Interviewer: The target is the replication initiation protein of Clostridium tagluense.

Target sequence: MDKSITFNSNYSCRIYELLKQYEGIEQITISIDALRTMFCIQPYEYSRYNDFKRKVLLQAQKEINLDKTDISLDFKEIKTGRKVTSIKFYIKL

Starting nanobody, numbered sequentially: EVQLVESGGGLVQPGGSLRLSCAASGRTSSIYGMAWFRQAPGQEREFVAGIQVEYGILLYADSVRGRFTNSRDNSKNTLYLQMNSLRAEDTAVYYCAATLNRDGPRWNLPSDYDYWGQGTLVTVSS

Modelled complex:
Amino acid sequence: MDKSITFNSNYSCRIYELLKQYEGIEQITISIDALRTMFCIQPYEYSRYNDFKRKVLLQAQKEINLDKTDISLDFKEIKTGRKVTSIKFYIKL
Amino acid sequence: EVQLVESGGGLVQPGGSLRLSCAASGRTSSIYGMAWFRQAPGQEREFVAGIQVEYGILLYADSVRGRFTNSRDNSKNTLYLQMNSLRAEDTAVYYCAATLNRDGPRWNLPSDYDYWGQGTLVTVSS
């Protein structure tokens, strides 16, 4: 981990570390359930998807895409019916 | 210690399909991730597809996305690579690799993998 990078959100740091594993691969799809489990997000935390999106995903996107990081992040939602079930991450060097 | 044995390589025409297998044995409960790499003559080993074992997260290089499907049979500790719509540029020796690094590897870097199979040759030729 680049010690010069400072994140306000713990989840931004965890997402950054995760995405560094995949930086040469450019795209990866991860289920919401896997993300919650990987980041130890309890069922009572961000239980509504919109809260999860805003506090975890959008915050991480904002913080990672600052000019001083070595990657940039975009994502798309993947739905089953009307429910978002997975996130497709796009990782750009 | 982990042993990996690949199989399923062969000669196939462009547009054809092959299914590669990688049987893992030994201390397989320690495996964090498994991947397929390939190496064409005169080239470096290239990441093809991977799987993070615990959460089943699938990864693909852009050159094979949509054509190759990675899957794992948990009961047999076997990783499969279904290769469809094969092209001449897919010709290579395909290697199975495993990493025990619980902090996660850089998936496209061969040096981050702890165990390697002997390889299986795939030739796509008209």

Designer: Every structure and binding effect here is computed, not measured.

Interviewer: The first mutant changes the binder's Tyr55 to Phe and Pro105 to His. What happens?

Designer: Tyr55 rests against target Thr37 and Met38, while Pro105 grazes target Gln21. The pair is predicted to be neutral, so the starting design remains the reference. Phe55 keeps both contacts and adds target Ala34, suggesting that the hydroxyl is dispensable.

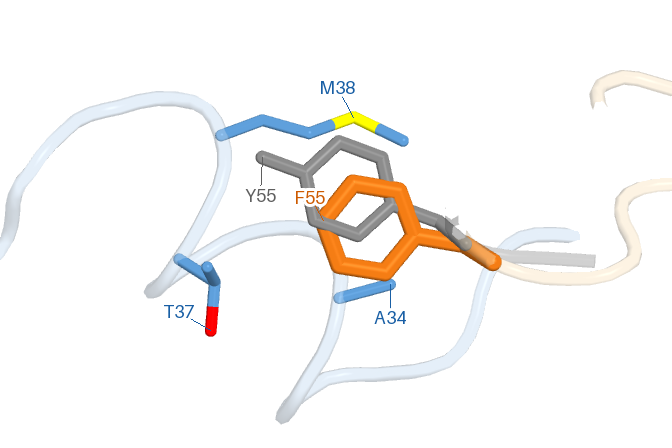
Tyr55 to Phe beside Ala34, Thr37 and Met38, with old side chains gray, new ones orange and target residues blue. Dashes in these pictures mark polar contacts in a single prediction; the discussion ignores those that don't recur across predictions.

Interviewer: What about Ile57 to Lys with Gly104 to Val?

Designer: Ile57 contacts target Ile28, Ile30 and Met38; Gly104 brushes target Gln21. This mutant scores far below the reference, with no reliable binding geometry. A charge among those greasy residues is probably costly, though Val104 may contribute.

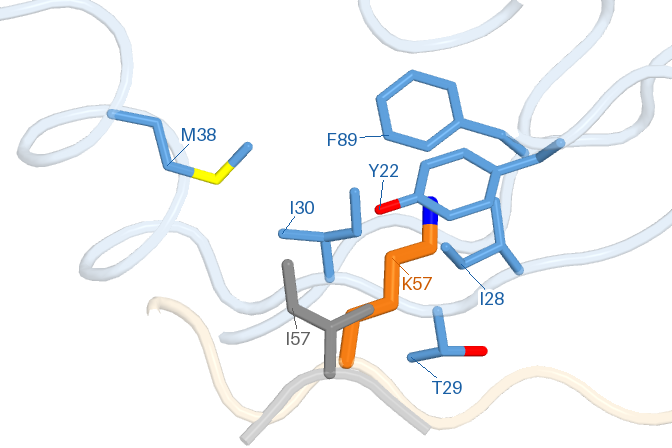
Ile57 to Lys, overlaid on the reference pose near target Ile28, Ile30 and Met38.

Interviewer: Tyr32 to Lys and Tyr55 to Glu?

Designer: Tyr32 hydrogen-bonds to target Gln21, and Tyr55 covers target Thr37 and Met38. Together they are predicted to weaken binding greatly. The model finds no convincing placement, perhaps because flexible, charged side chains cannot substitute for those rings.

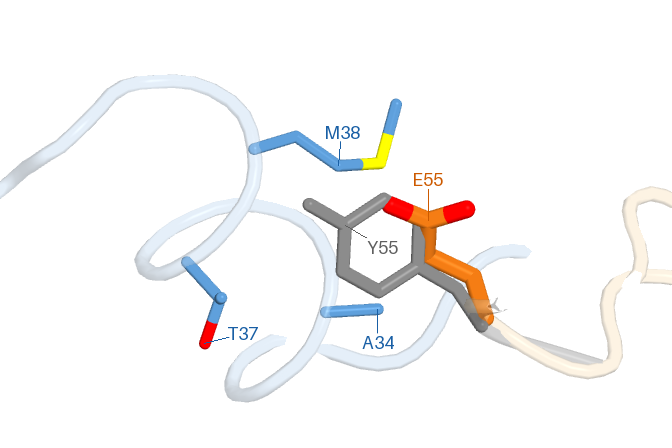
Tyr55 to Glu, overlaid on the reference pose near target Ala34, Thr37 and Met38.

Interviewer: And Thr99 to Ile with Asn108 to Lys?

Designer: Both are in CDR3, where Thr99 has no lasting contact and Asn108 skims target Gly24 and Ile25. The mutant is predicted to strengthen binding greatly and becomes the reference. Lys108 hydrogen-bonds to the target's Gly24 backbone, lies against Ile25 and forms a salt bridge with Glu26. Binder Leu58 gains a backbone hydrogen bond to target Thr29, although Trp107 loses one hydrogen bond to target Gln21. Lysine's reach and charge likely help, but Ile99 could act indirectly.

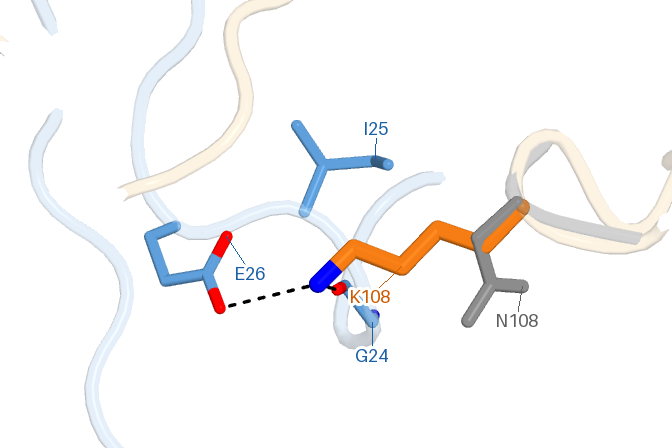
Asn108 to Lys beside target Gly24, Ile25 and Glu26, with the binders superimposed.

Interviewer: How about Ile57 to Leu and Leu59 to Thr?

Designer: In CDR2, Ile57 now touches target Tyr22, Ile28, Ile30 and Met38, and Leu59 meets target Tyr22 and Ile25. The pair is predicted to be strongly deleterious, leaving the pose uncertain. Leucine branches differently and threonine is small and polar, so either might spoil the hydrophobic fit.

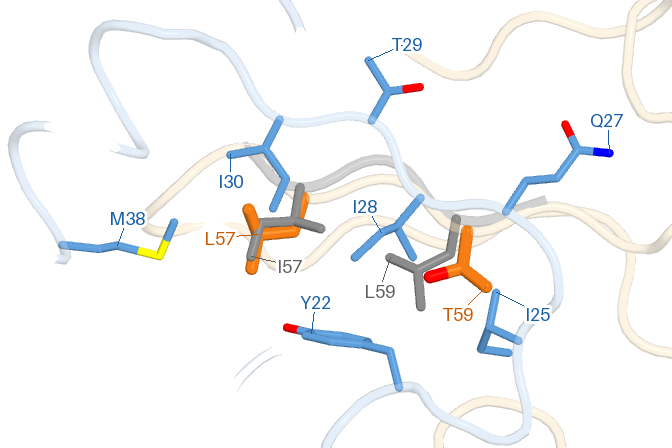
Ile57 to Leu and Leu59 to Thr, overlaid on the reference pose near target Tyr22, Ile25 and Ile28.

Interviewer: Ile57 to Val with Leu59 to Phe?

Designer: These replace the same residues on that hydrophobic patch. The mutant scores above the reference and takes its place. Val57 gives up target Met38, Phe59 adds target Ile28, and framework Arg65 gains a hydrogen bond to target Gln27. Plausibly the larger ring fills out the patch while valine preserves isoleucine's branching.

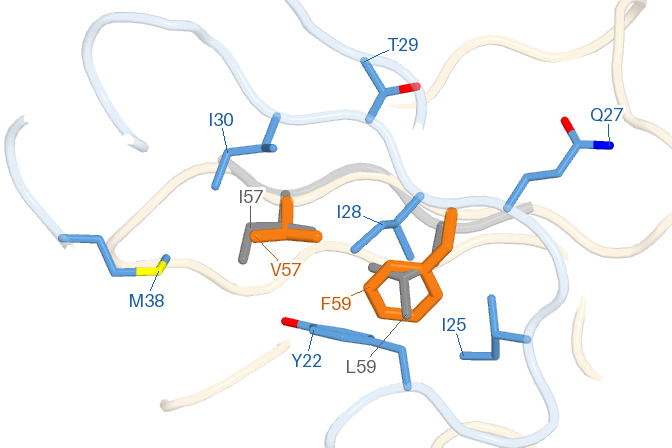
Ile57 to Val and Leu59 to Phe near target Tyr22, Ile25, Ile28 and Ile30.

Interviewer: Tyr55 to Phe again, with Phe59 to Tyr?

Designer: Tyr55 sits on target Ala34 and Met38, and Phe59 on target Tyr22, Ile25 and Ile28. This is predicted to diminish binding sharply, and no dependable pose emerges. Since Phe55 is tolerated in the first mutant, suspicion falls on Tyr59's hydroxyl in nonpolar surroundings.

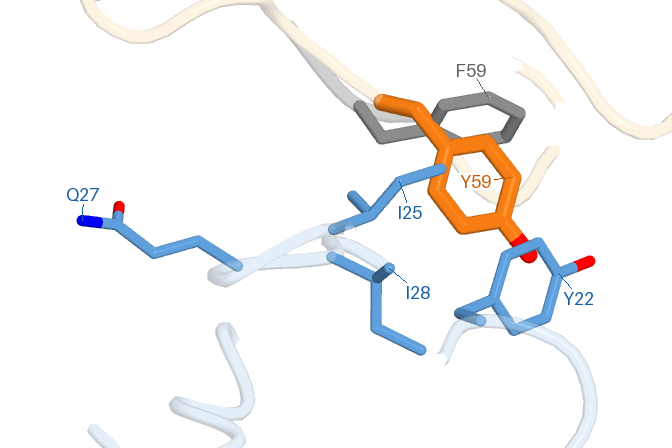
Phe59 to Tyr, overlaid on the reference pose near target Tyr22, Ile25 and Ile28.

Interviewer: What do Gly56 to Ser and Leu58 to Ser do?

Designer: Gly56 grazes target Thr29, whose backbone pairs with that of Leu58. The mutant scores far below the reference. Both contacts survive, so they don't explain the drop; leucine may help support the binder's own strand.

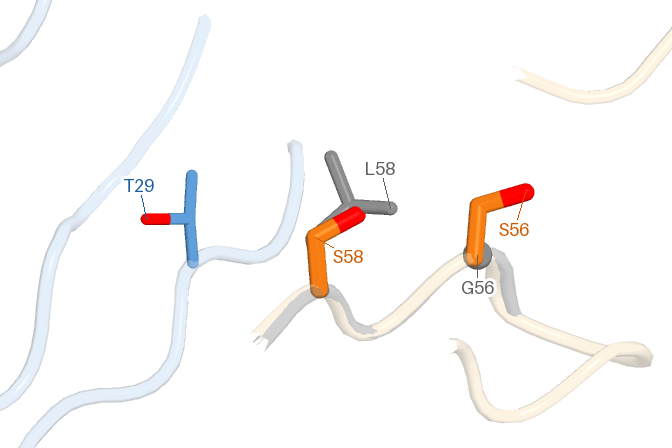
Gly56 to Ser and Leu58 to Ser beside target Thr29.

Interviewer: Gly56 to Glu with Pro105 to Leu?

Designer: Gly56 only skims target Thr29, and Pro105 has no stable contact. The pair is predicted to be neutral, and the reference stays. Neither new residue gains a contact, which suggests that both lie at the margins.

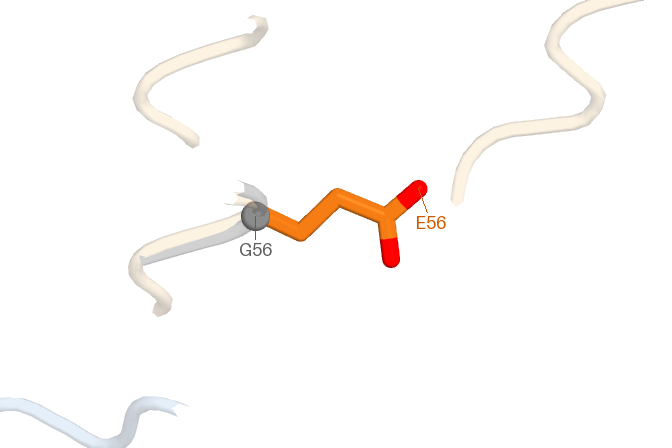
Gly56 to Glu, with no target residue close enough to draw.

Interviewer: Tyr55 to Ser and Leu58 to Gly?

Designer: Tyr55 covers target Ala34 and Met38, and Leu58 bonds to target Thr29 through the backbone. Binding is predicted to weaken severely, with no trustworthy pose. Serine probably leaves the target's helix uncovered, and glycine may loosen the binder's strand.

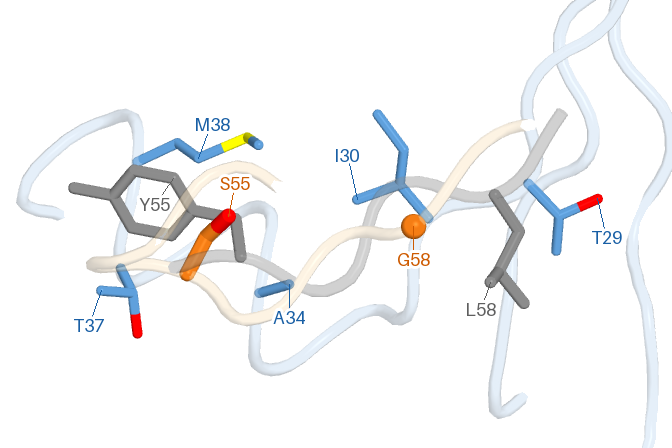
Tyr55 to Ser and Leu58 to Gly near target Thr29, Ala34 and Met38.

Interviewer: Next, Tyr32 to Asn and Val57 to Ala?

Designer: Tyr32 only brushes target Gln21 in this reference, while Val57 nestles against target Tyr22, Ile28 and Ile30. The combination is predicted to be highly deleterious, and its placement is unresolved. Alanine may be too short for the patch, though losing Tyr32 could also matter.

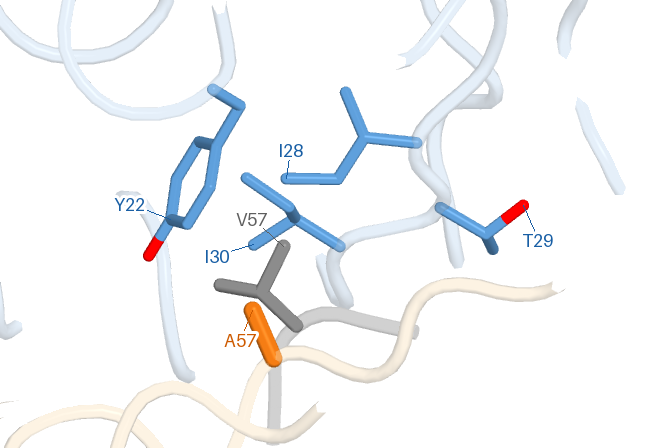
Val57 to Ala near target Tyr22, Ile28 and Ile30.

Interviewer: Phe59 to Leu with Lys108 to His?

Designer: Phe59 spans target Tyr22, Ile25 and Ile28; Lys108 bonds to the target's Gly24 backbone and leans on Ile25. This scores far below the reference. Leu59 keeps those neighbors, but His108 merely rests on Gly24, the binder shifts, and the backbone bond to target Thr29 disappears. Histidine probably lacks the reach to anchor this loop.

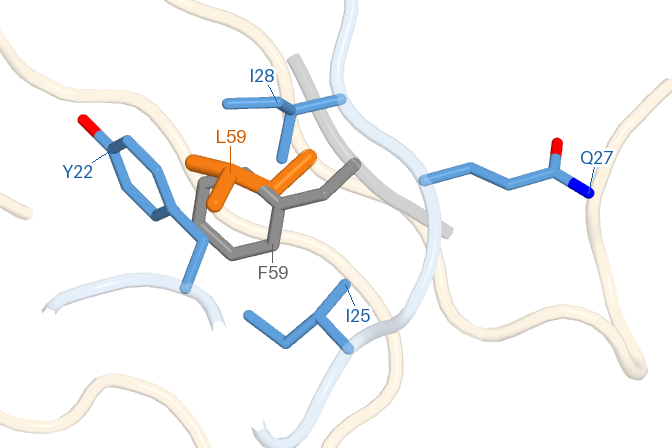
Phe59 to Leu near target Tyr22, Ile25 and Ile28.

Interviewer: And Phe59 to Leu with Leu58 to Asp?

Designer: Phe59 fills the hydrophobic patch, next to Leu58's backbone bond with target Thr29. The pair is predicted to diminish binding greatly. Asp58 loses that bond and barely reaches target Ile28, while Val57 leaves target Tyr22. Aspartate is a poor strand former, which may compound the loss of the ring.

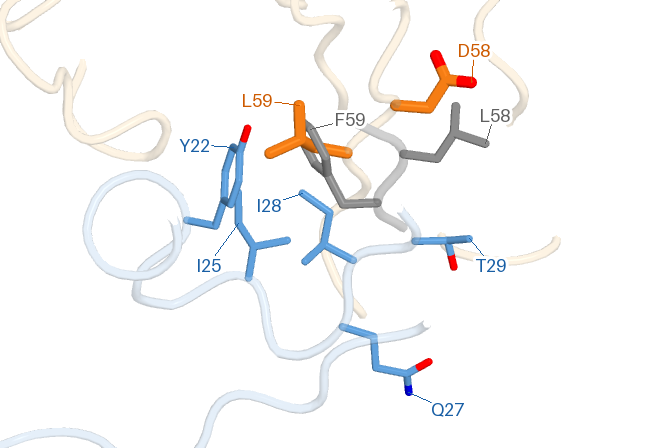
Phe59 to Leu and Leu58 to Asp near target Tyr22, Ile28 and Thr29.

Interviewer: Leu58 to His and Lys108 to Ser?

Designer: The original residues hydrogen-bond to the backbone at target Thr29 and Gly24, respectively. The mutant scores below the reference. Both bonds go, but Ser108 bonds to the backbone of target Glu23, and binder Arg106 forms a salt bridge with that glutamate, perhaps compensating in part.

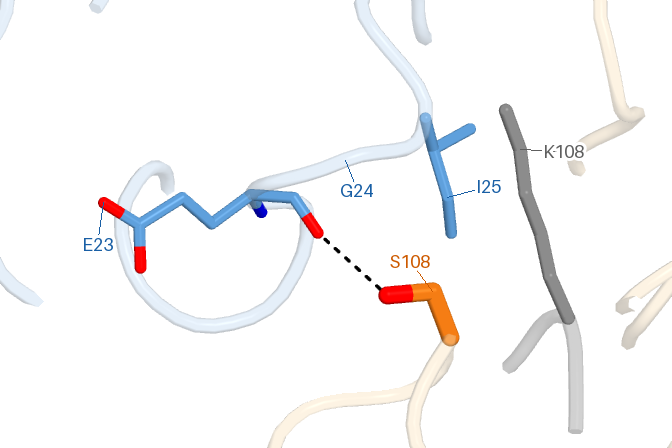
Lys108 to Ser beside target Glu23, Gly24 and Ile25.

Interviewer: Gly56 to Val with Asp103 to Arg?

Designer: Gly56 grazes target Thr29, and Asp103 makes no persistent contact. These are predicted to boost binding, and the mutant becomes the reference. Val56 only skims target Thr29 and Ile30, and Arg103 finds no steady partner, so contacts explain little. Valine might stiffen CDR2, or arginine might suit the target's nearby glutamates.

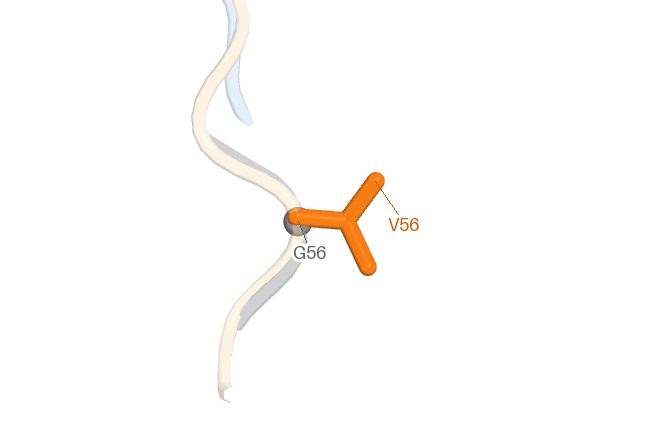
Gly56 to Val, with no target residue close enough to draw.

Interviewer: Tyr55 to Pro and Phe59 to Asn?

Designer: Tyr55 lies on target Ala34 and Met38, and Phe59 on target Tyr22, Ile25 and Ile28. Replacing both is predicted to be severely deleterious. No credible pose remains, probably because two aromatic contacts vanish together.

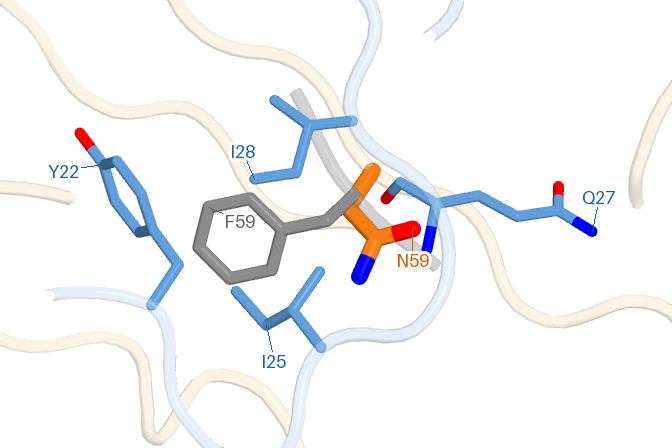
Phe59 to Asn near target Tyr22, Ile25 and Ile28.

Interviewer: What about Leu58 to Val and Lys108 to Tyr?

Designer: Leu58 pairs with target Thr29, and Lys108 holds target Gly24 and Ile25. This mutant falls far below the reference in score. Both hydrogen bonds are lost, and Tyr108 only brushes the target's loop, where a rigid ring may fit poorly. Even a hydrophobic residue at 58 does not guarantee the backbone pairing.

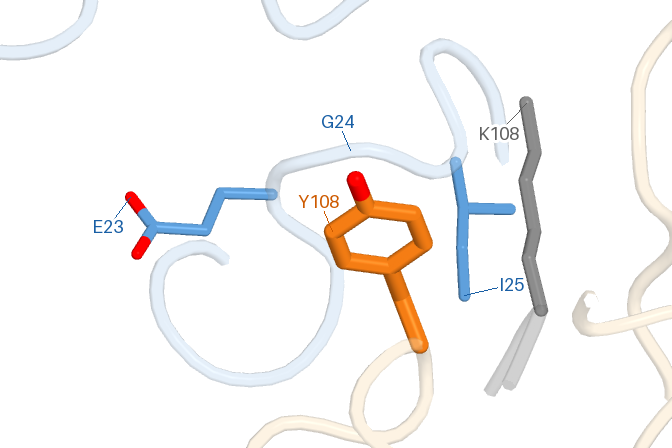
Lys108 to Tyr beside target Glu23, Gly24 and Ile25.

Interviewer: Val56 to Leu with Trp107 to Val?

Designer: Val56 grazes target Thr29 and Ile30, whereas Trp107 hydrogen-bonds to the target's Gln21 backbone and lies against Tyr22 and Ile25. The pair is predicted to weaken binding drastically, without a settled pose. Losing tryptophan's broad ring is the likelier cause, since position 56 accepts varied residues.

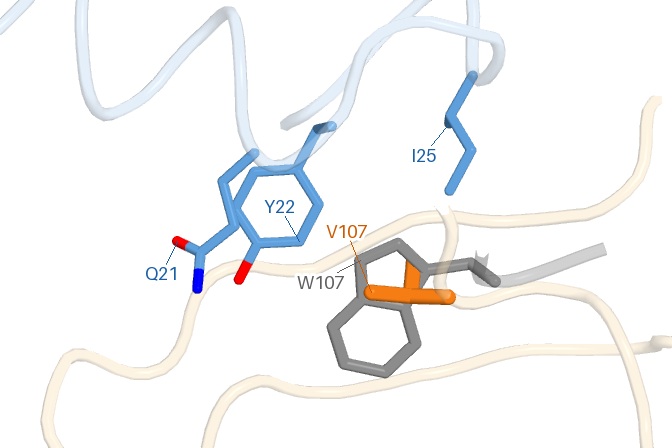
Trp107 to Val near target Gln21, Tyr22 and Ile25.

Interviewer: Leu58 to Tyr and Phe59 to Ile?

Designer: Leu58 bonds to the backbone of target Thr29, and Phe59 covers target Tyr22, Ile25 and Ile28. The mutant scores far below the reference. Tyr58 loses the bond, Ile59 misses Ile25, and Tyr55 and Val57 each shed a contact, suggesting that CDR2 sits less snugly.

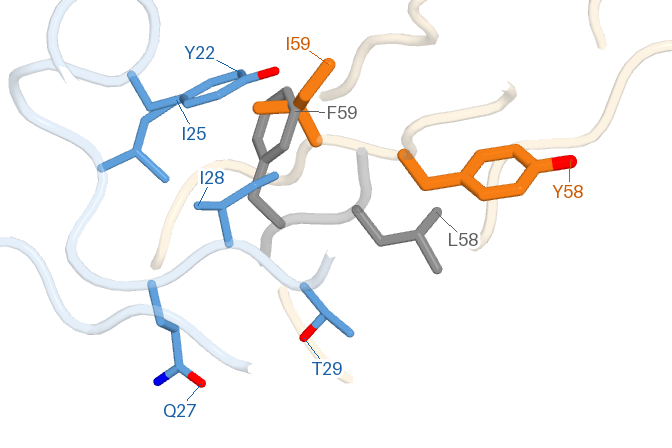
Phe59 to Ile and Leu58 to Tyr near target Tyr22, Ile25, Ile28 and Thr29.

Interviewer: Which design comes out best?

Designer: The one carrying Gly56 to Val, Ile57 to Val, Leu59 to Phe, Thr99 to Ile, Asp103 to Arg and Asn108 to Lys. It scores far above the start, with a confidently modelled interface.

Final sequence: EVQLVESGGGLVQPGGSLRLSCAASGRTSSIYGMAWFRQAPGQEREFVAGIQVEYVVLFYADSVRGRFTNSRDNSKNTLYLQMNSLRAEDTAVYYCAAILNRRGPRWKLPSDYDYWGQGTLVTVSS

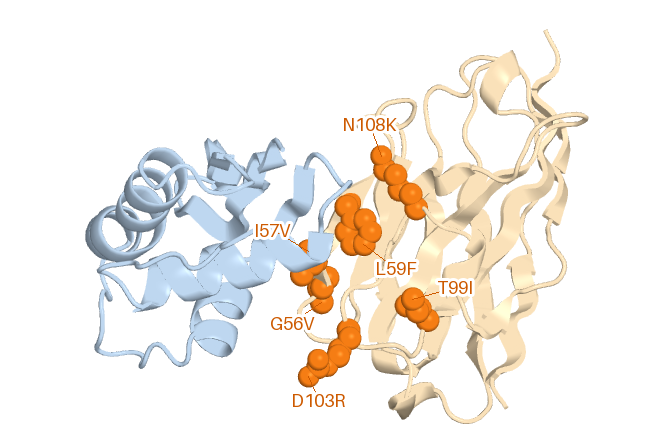
The final complex, with the target pale blue, the binder pale orange and the changed side chains as orange spheres.

Interviewer: So what does this target want?

Designer: The predictions favor hydrophobic cover for target Tyr22, Ile25, Ile28 and Ile30, supplied by a compact, branched Val57 and the rings of Phe59 and Trp107. They favor an aromatic residue at 55 over target Ala34 and Met38, and leucine at 58, whose backbone pairs with target Thr29. Around the edge, binder Lys108 hydrogen-bonds to target Gly24, Tyr32 to target Gln21 and Arg65 to target Gln27. Lysine's salt bridge to target Glu26 does not persist in the final model.

Binder positions 56 and 105 look more permissive. Because the mutations come in pairs, individual roles remain inferences, but the predictions argue against charged or polar groups at 57 and 59, removing the rings at 55 and 107, and replacing Leu58 or Lys108.